Engineer: What is the target?

Analyst: A bacterial PIN-family toxin from a toxin-antitoxin system, possibly just one domain of it. The binder is a nanobody. Every statement about binding rests on a prediction of the interface, so structures and outcomes alike are computed, not measured.

Engineer: Here is the target sequence: MGKETKEGLRVVLDTNVFVSALLFRGETAKLVRWWQEGKIVPVVTGETYDELVTALKYPKFKLSAEESKAVMNEEVLPYIDVIEVTHPVKGTSPDPDDDKFLSCAVSGKTTYLVTGDKGLLSLGQYRGLRITGVREFIEKMEKK

And the starting nanobody, numbered sequentially along its chain: EVQLVESGGGLVQAGGSLRLSCVASGIDIEDDRLAWYRQPPGNERDWVATIIFQSTLYADSVKGRFTVSRDNAKNTLYLQMNSLEPEDTATYYCWDLQHDIWGQGTLVTVSS

Predicted complex (target, then binder):
């Protein structure tokens, strides 16, 4: 008798990757289909969730407040795993504001941090976490 | 040349129905994020509905009455509007987020 909970690959997506997946077509949009199907489970903390909410409100995306709320409520919230930071990471990334994604990934027992940020990518790996770009991540998912 | 052209607006009595079309040319809208917005007379442009892949999202004021859909073979976005109310009177615009292109709009007038 095994564990009965759904097992998708646990991943952290940085805010730009999340926004790109939600709003624009292209390779990154495959992530939305995969989390809807349970193939991946995006993991967030309160802090990274709030950053996503804020980013969807940026004027350049031209979303109404009601539309951005609908995106979060219907396309994000049902599929994510919201966790608390239990293993904070500080001073590791070149930009301290990016440590929140590492803290999320370590605390959430994730395999991948998917990002386009060159600073995070320069780390390569961190305590068994693989830090990878979107294209590389998609290629790995489609090969196995 | 790239453009979106809305059609199907007109005068309808309260409780009636209309179907709006938004035809894209010069671009392929398959899998694009597409939306309907409306601008009531003298007011700001308001979000109505969005389609992304297989998902549809609706403003609370139209939920249950309006349906957005896409026909990729015709490169066209639709908005089926049922149980129309005078408050639905507006110019309706389609928008392709991927290309950041708006149509010119089609006027819907709902009379009491």
């Amino acid at each position: 008798m095994g564990k009965e909970t759904k097992e998708g690959l646990r991943v952290v997506l940085d805010t730009n990757v999340f926004v790109s997946a939600l709003l624009f077509r292209g390779e990154t949009a495959k992530l939305v289909r995969w989390w809807q199907e349970g193939k991946i489970v995006p993991v967030v903390t309160g802090e990274t969730y709030d950053e996503l909410v804020t980013a969807l409100k940026y004027p350049k995306f031209k979303l109404s407040a009601e539309e951005s709320k609908a995106v979060m409520n219907e396309e994000v919230l049902p599929y994510i795993d919201v966790i608390e930071v239990t293993h904070p990471v500080k001073g590791t990334s070149p930009d301290p504001d990016d440590d929140k994604f590492l803290s999320c990934a370590v605390s959430g027992k994730t395999t991948y941090l998917v990002t386009g940020d060159k600073g995070l990518l320069s780390l390569g790996q961190y305590r068994g976490l693989r830090i990878t770009g979107v294209r590389e991540f998609i290629e790995k998912m489609e090969k196995k | 040349e790239v453009q979106l052209v809305e059609s199907g607006g007109g005068l309808v009595q309260a409780g009636g129905s209309l179907r709006l079309s938004c035809v894209a040319s010069g671009i392929d809208i398959e899998d694009d994020r597409l939306a309907w917005y409306r601008q009531p007379p003298g007011n700001e442009r308001d979000w109505v509905a969005t389609i992304i892949f297989q998902s549809t999202l609706y403003a609370d004021s139209v939920k249950g009455r309006f349906t957005v859909s896409r026909d990729n073979a015709k490169n066209t976005l639709y908005l089926q509007m049922n149980s129309l109310e005078p408050e639905d009177t507006a110019t309706y615009y389609c928008w392709d987020l991927q290309h950041d292109i708006w149509g010119q709009g089609t006027l819907v007038t709902v009379s009491s």

Where does it sit?

Analyst: On target helices and loops that offer a nonpolar stretch from Leu22 to Phe24, basic Arg25 and Lys62, and acidic Glu66, Glu67, Glu74 and Glu75. Substitutions always refer to the binder.

Engineer: What does p.Arg33Trp + p.Thr56Met do?

Analyst: In CDR1, Arg33 forms a salt bridge with target Glu67, while CDR2's Thr56 grazes Glu74. The predicted effect is negative. Tryptophan hydrogen-bonds to Glu67 and contacts target Leu22, Leu23, Leu63 and Val71, and methionine stays peripheral. The added packing may not make up for the lost charge.

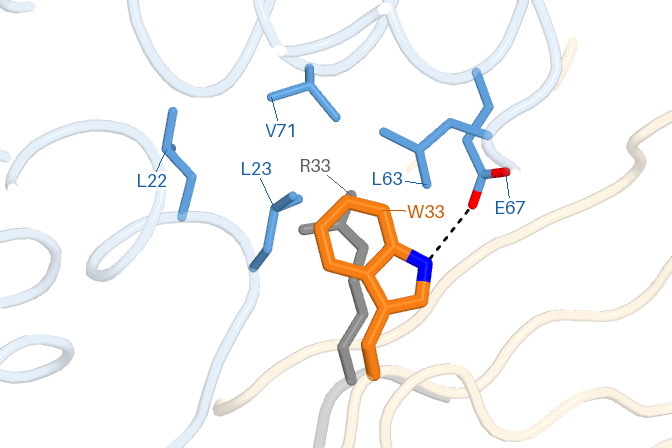
Close-up of p.Arg33Trp by target Leu23, Glu67 and Val71, with the old side chain gray, the new one orange and target residues blue. These views use one predicted model apiece and draw its polar contacts as dashes; the discussion ignores those that don't recur across predictions.

Engineer: And p.Arg33Pro + p.Thr50Lys?

Analyst: Both Arg33 and CDR2's Thr50 engage target Glu67, the latter by a hydrogen bond. This variant is expected to be a much weaker binder. It has no reliable placement, so I can only suggest that proline constrains the loop or lysine crowds the interface.

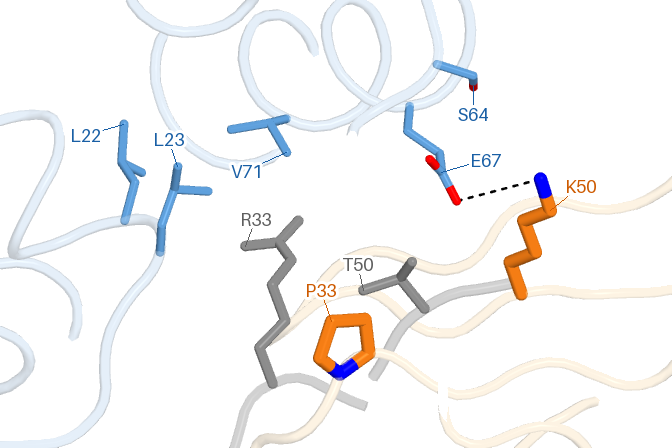
Close-up of p.Arg33Pro + p.Thr50Lys near target Leu23, Glu67 and Val71.

Engineer: What about p.Ile29Ser + p.Ala59Thr?

Analyst: Ile29 in CDR1 brushes target Arg25, and Ala59 in CDR2 brushes Glu66. The pair is predicted to be severely damaging. No convincing complex emerges, which such faint contacts don't explain.

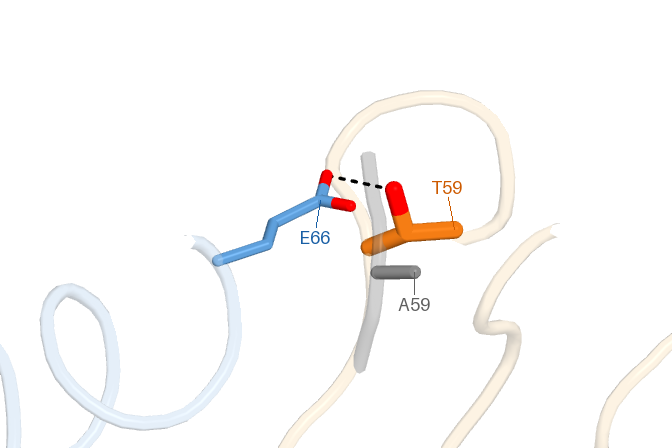
Close-up of p.Ala59Thr beside target Glu66.

Engineer: How does p.Arg33Gly + p.Gln98Val fare?

Analyst: Arg33 pairs with target Glu67, and CDR3's Gln98 lies against target Arg25, hydrogen-bonding to its backbone. The predicted effect is strongly negative. The binding position becomes uncertain, perhaps because neither new residue has a polar side chain to keep those bonds.

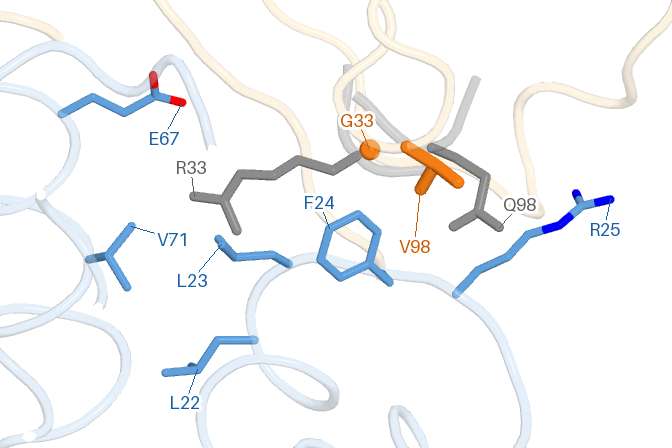
Close-up of p.Arg33Gly + p.Gln98Val, laid onto the earlier design's pose, near target Arg25 and Glu67.

Engineer: What happens with p.Asp32His + p.Leu97Phe?

Analyst: Asp32 in CDR1 makes a salt bridge with target Arg25, and Leu97 in CDR3 rests on target Leu23. The variant is predicted to bind more tightly and becomes the best design so far. Histidine finds no stable partner, but phenylalanine meets target Phe24, Phe61 and Lys62. Binder Arg33 also gains a hydrogen bond to Phe61's backbone. Aromatic packing plausibly outweighs the lost bridge, though neither substitution is tried alone.

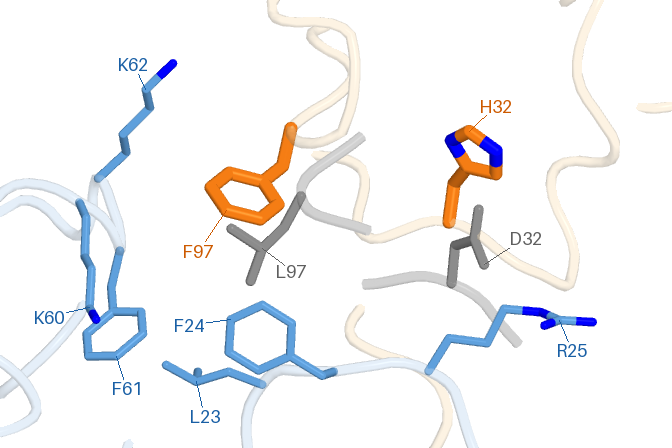
Close-up of p.Asp32His + p.Leu97Phe with target Phe24, Arg25, Phe61 and Lys62.

Engineer: From there, p.Tyr58Ser + p.Trp95Arg?

Analyst: CDR2's Tyr58 skims target Ala70 and Glu74, while CDR3's Trp95 leans on target Lys62. Against the best design so far, this is predicted to be very damaging. Serine remains marginal, arginine hardly reaches Lys62, and binder Phe97 loses target Phe61. Replacing a ring beside lysine with a like charge is a likely cause.

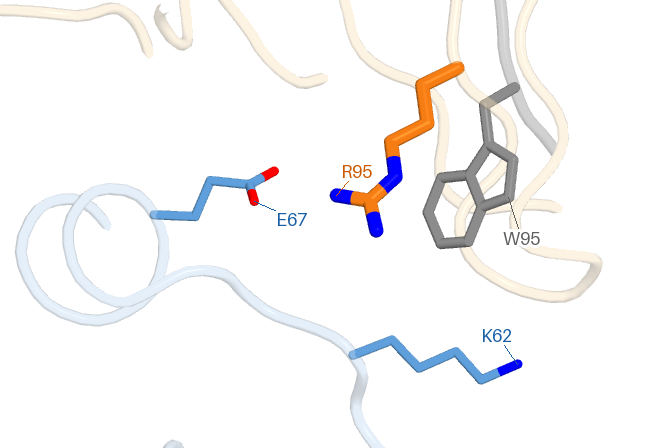
Close-up of p.Trp95Arg near target Lys62 and Glu67.

Engineer: And p.Arg33Phe + p.Phe53Leu?

Analyst: Arg33 now hydrogen-bonds to the backbone of target Phe61 and Lys62, and CDR2's Phe53 covers Phe24 and Arg25. The variant is predicted to bind far more weakly. Its placement is unresolved. Phenylalanine cannot donate arginine's side-chain hydrogen bonds, although the leucine may contribute too.

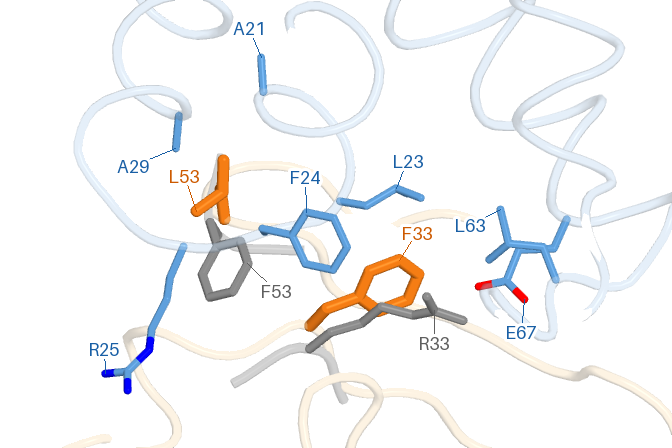
Close-up of p.Arg33Phe + p.Phe53Leu near target Phe24, Arg25 and Glu67.

Engineer: What of p.Ile52Leu + p.Phe53Pro?

Analyst: These CDR2 neighbours touch the target's Leu23 and its Phe24 and Arg25, respectively. The pair is predicted to be advantageous and is carried forward. Leucine keeps Leu23 and proline keeps Arg25, while binder His32 reaches target Arg25 and binder Arg33 reaches target Leu63. Proline may stiffen the loop in a useful shape, but the credit is shared.

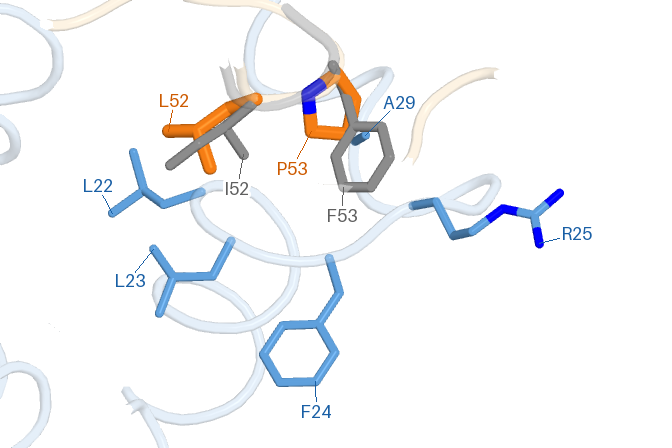
Close-up of p.Ile52Leu + p.Phe53Pro by target Leu23, Phe24 and Arg25.

Engineer: How about p.Asp31Gln + p.Gln54Arg on that design?

Analyst: CDR1's Asp31 just reaches target Arg25. CDR2's Gln54 sits on target Ala29 and Val32, with a backbone hydrogen bond to Gln36. The predicted effect is sharply negative. Position 31 stays marginal and arginine keeps the old contacts, but it approaches the target's Arg33, probably causing repulsion. Binder Ser55 also loses its hydrogen bond to target Glu75.

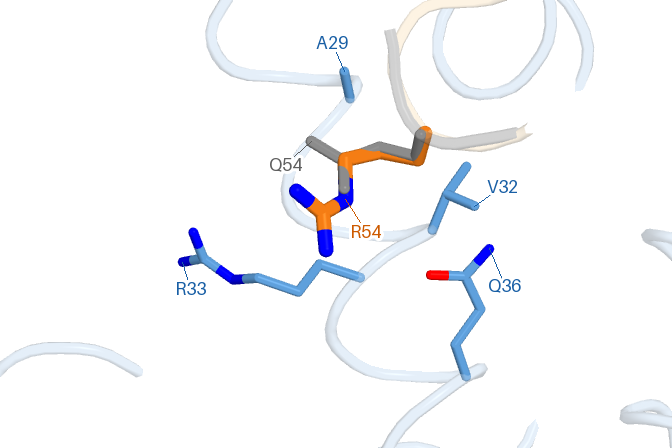
Close-up of p.Gln54Arg with target Ala29, Val32, Arg33 and Gln36.

Engineer: And p.Trp95Asp + p.Phe97His?

Analyst: Both CDR3 rings contact target Lys62, and Phe97 also meets Phe24 and Phe61. This is expected to be a weaker binder. Aspartate has no lasting contact. Histidine hydrogen-bonds to target Glu67 and the Lys62 backbone but leaves both phenylalanines, suggesting that polar bonds substitute poorly for aromatic packing here.

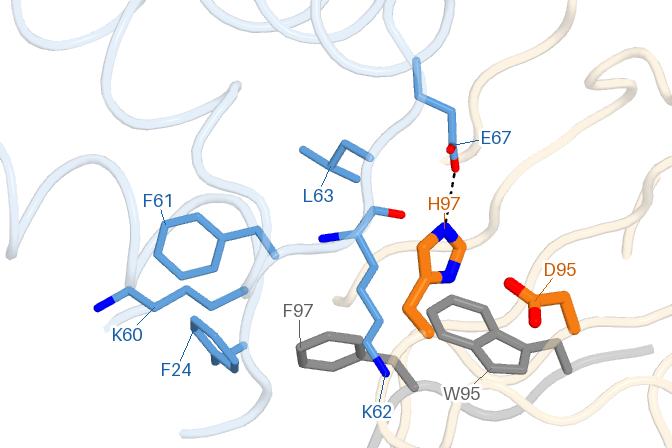
Close-up of p.Trp95Asp + p.Phe97His near target Phe24, Phe61, Lys62 and Glu67.

Engineer: What does p.Leu57Ser + p.Phe97Asp give?

Analyst: CDR2's Leu57 lies across target Ala70, Val71 and Glu74, while Phe97 occupies the patch at Phe24, Phe61 and Lys62. The change is predicted to be heavily damaging. Both small polar replacements only graze the target, so two nonpolar anchors appear to be lost together.

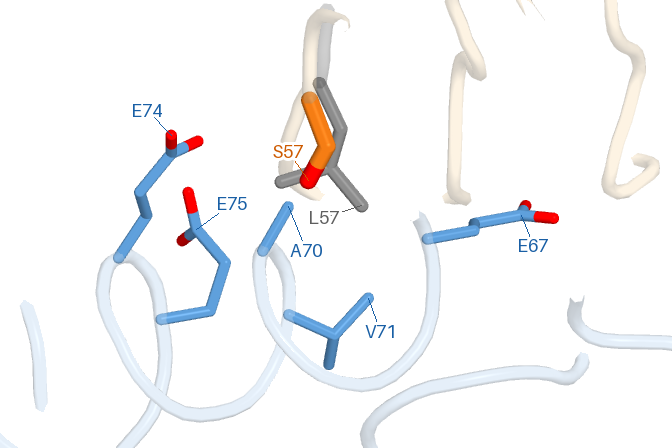
Close-up of p.Leu57Ser by target Ala70, Val71 and Glu74.

Engineer: And p.Leu52Ser + p.Leu57Lys?

Analyst: Leu52 rests against target Leu23, and Leu57 against Ala70, Val71 and Glu74. The result is predicted to bind much more weakly. No dependable arrangement appears. Lysine might seem suited to the nearby glutamates, but the lost hydrophobic contacts probably matter more.

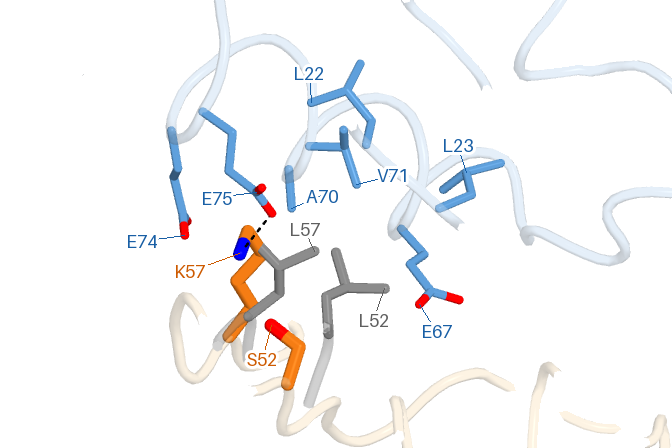
Close-up of p.Leu52Ser + p.Leu57Lys near target Leu23, Val71 and Glu74.

Engineer: What about p.Gln54Asp + p.Leu57Ile?

Analyst: Gln54 touches target Ala29, Val32 and Gln36, and Leu57 spans Ala70, Val71 and Glu74. Here the predicted effect is negative. Aspartate gains a salt bridge with target Arg33 but leaves Ala29, and isoleucine no longer reaches Glu74. The bridge may not repay the reduced packing.

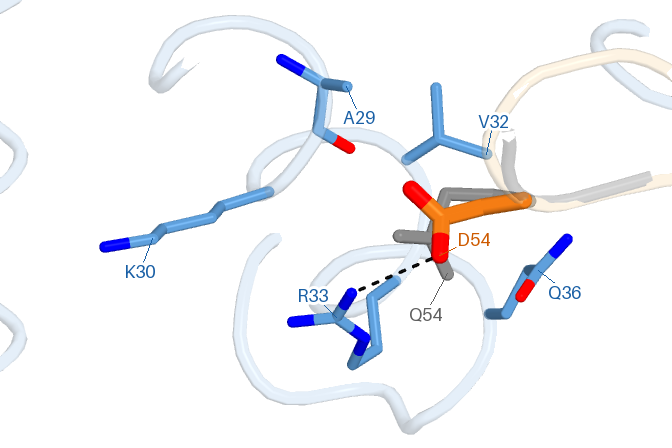
Close-up of p.Gln54Asp with target Ala29, Val32, Arg33 and Gln36.

Engineer: How does p.Arg33Val + p.Gln98Trp do?

Analyst: Binder Arg33 bonds to the target's Phe61 and Lys62 backbone, contacts Leu63 and pairs with Glu67. Gln98 lies on target Arg25. A far weaker binder is expected. The variant has no trustworthy placement, possibly because valine cannot sustain that polar network, though tryptophan's bulk could also interfere.

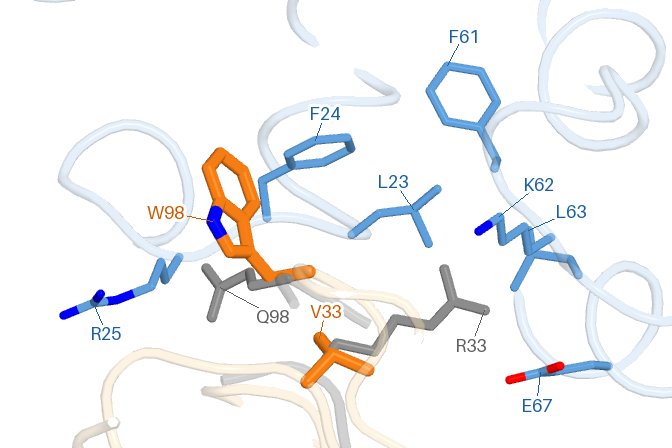
Close-up of p.Arg33Val + p.Gln98Trp, laid onto the earlier design's pose, near target Arg25, Phe61, Lys62 and Glu67.

Engineer: And p.His32Asp + p.Leu57Phe?

Analyst: His32 leans on target Arg25, and Leu57 on Ala70, Val71 and Glu74. The predicted effect is positive, and both are kept. Aspartate restores the original salt bridge with Arg25, while phenylalanine extends its coverage to target Glu75. Either could explain the gain, which comes even though binder Arg33 loses its bridge to target Glu67.

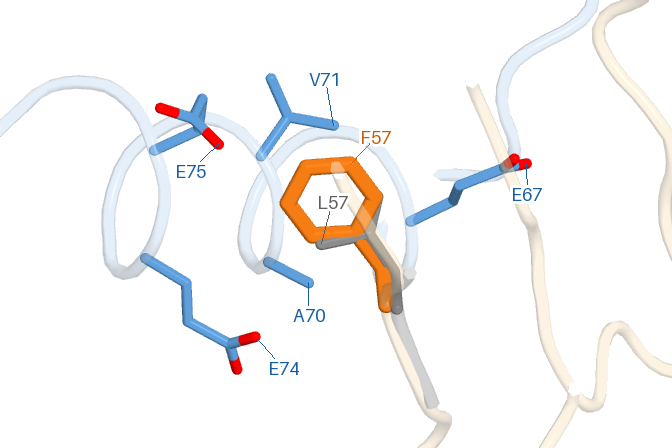
Close-up of p.Leu57Phe by target Ala70, Val71, Glu74 and Glu75.

Engineer: Which design comes out on top?

Analyst: That one, carrying p.Ile52Leu + p.Phe53Pro + p.Leu57Phe + p.Leu97Phe. It has a confidently modelled interface and is predicted to bind far more tightly than the start.

Its sequence is: EVQLVESGGGLVQAGGSLRLSCVASGIDIEDDRLAWYRQPPGNERDWVATILPQSTFYADSVKGRFTVSRDNAKNTLYLQMNSLEPEDTATYYCWDFQHDIWGQGTLVTVSS

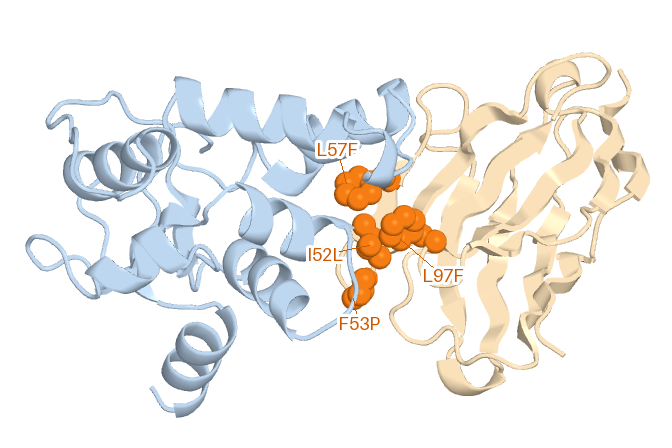
The whole final complex, with the target pale blue, the binder pale orange and side chains that differ from the start as orange spheres.

Engineer: So what does this target want from a binder?

Analyst: The predictions favor aromatic and nonpolar anchors: binder Phe97 against target Phe24, Phe61 and Lys62, Trp95 on Lys62, Phe57 across the helix from Ala70 to Glu75, and Leu52 on Leu23, with Pro53 beside it.

Around these they favor polar partners: binder Arg33 bonding to the target backbone, Asp32 facing target Arg25, Thr50 bonding to Glu67, and neutral Gln54 by Val32. Every variant replacing binder Arg33 fares worse.

They disfavor small polar or charged residues at the anchors, and positive charge beside target Lys62 or Arg33. Because substitutions come in pairs, each single-position preference remains an inference.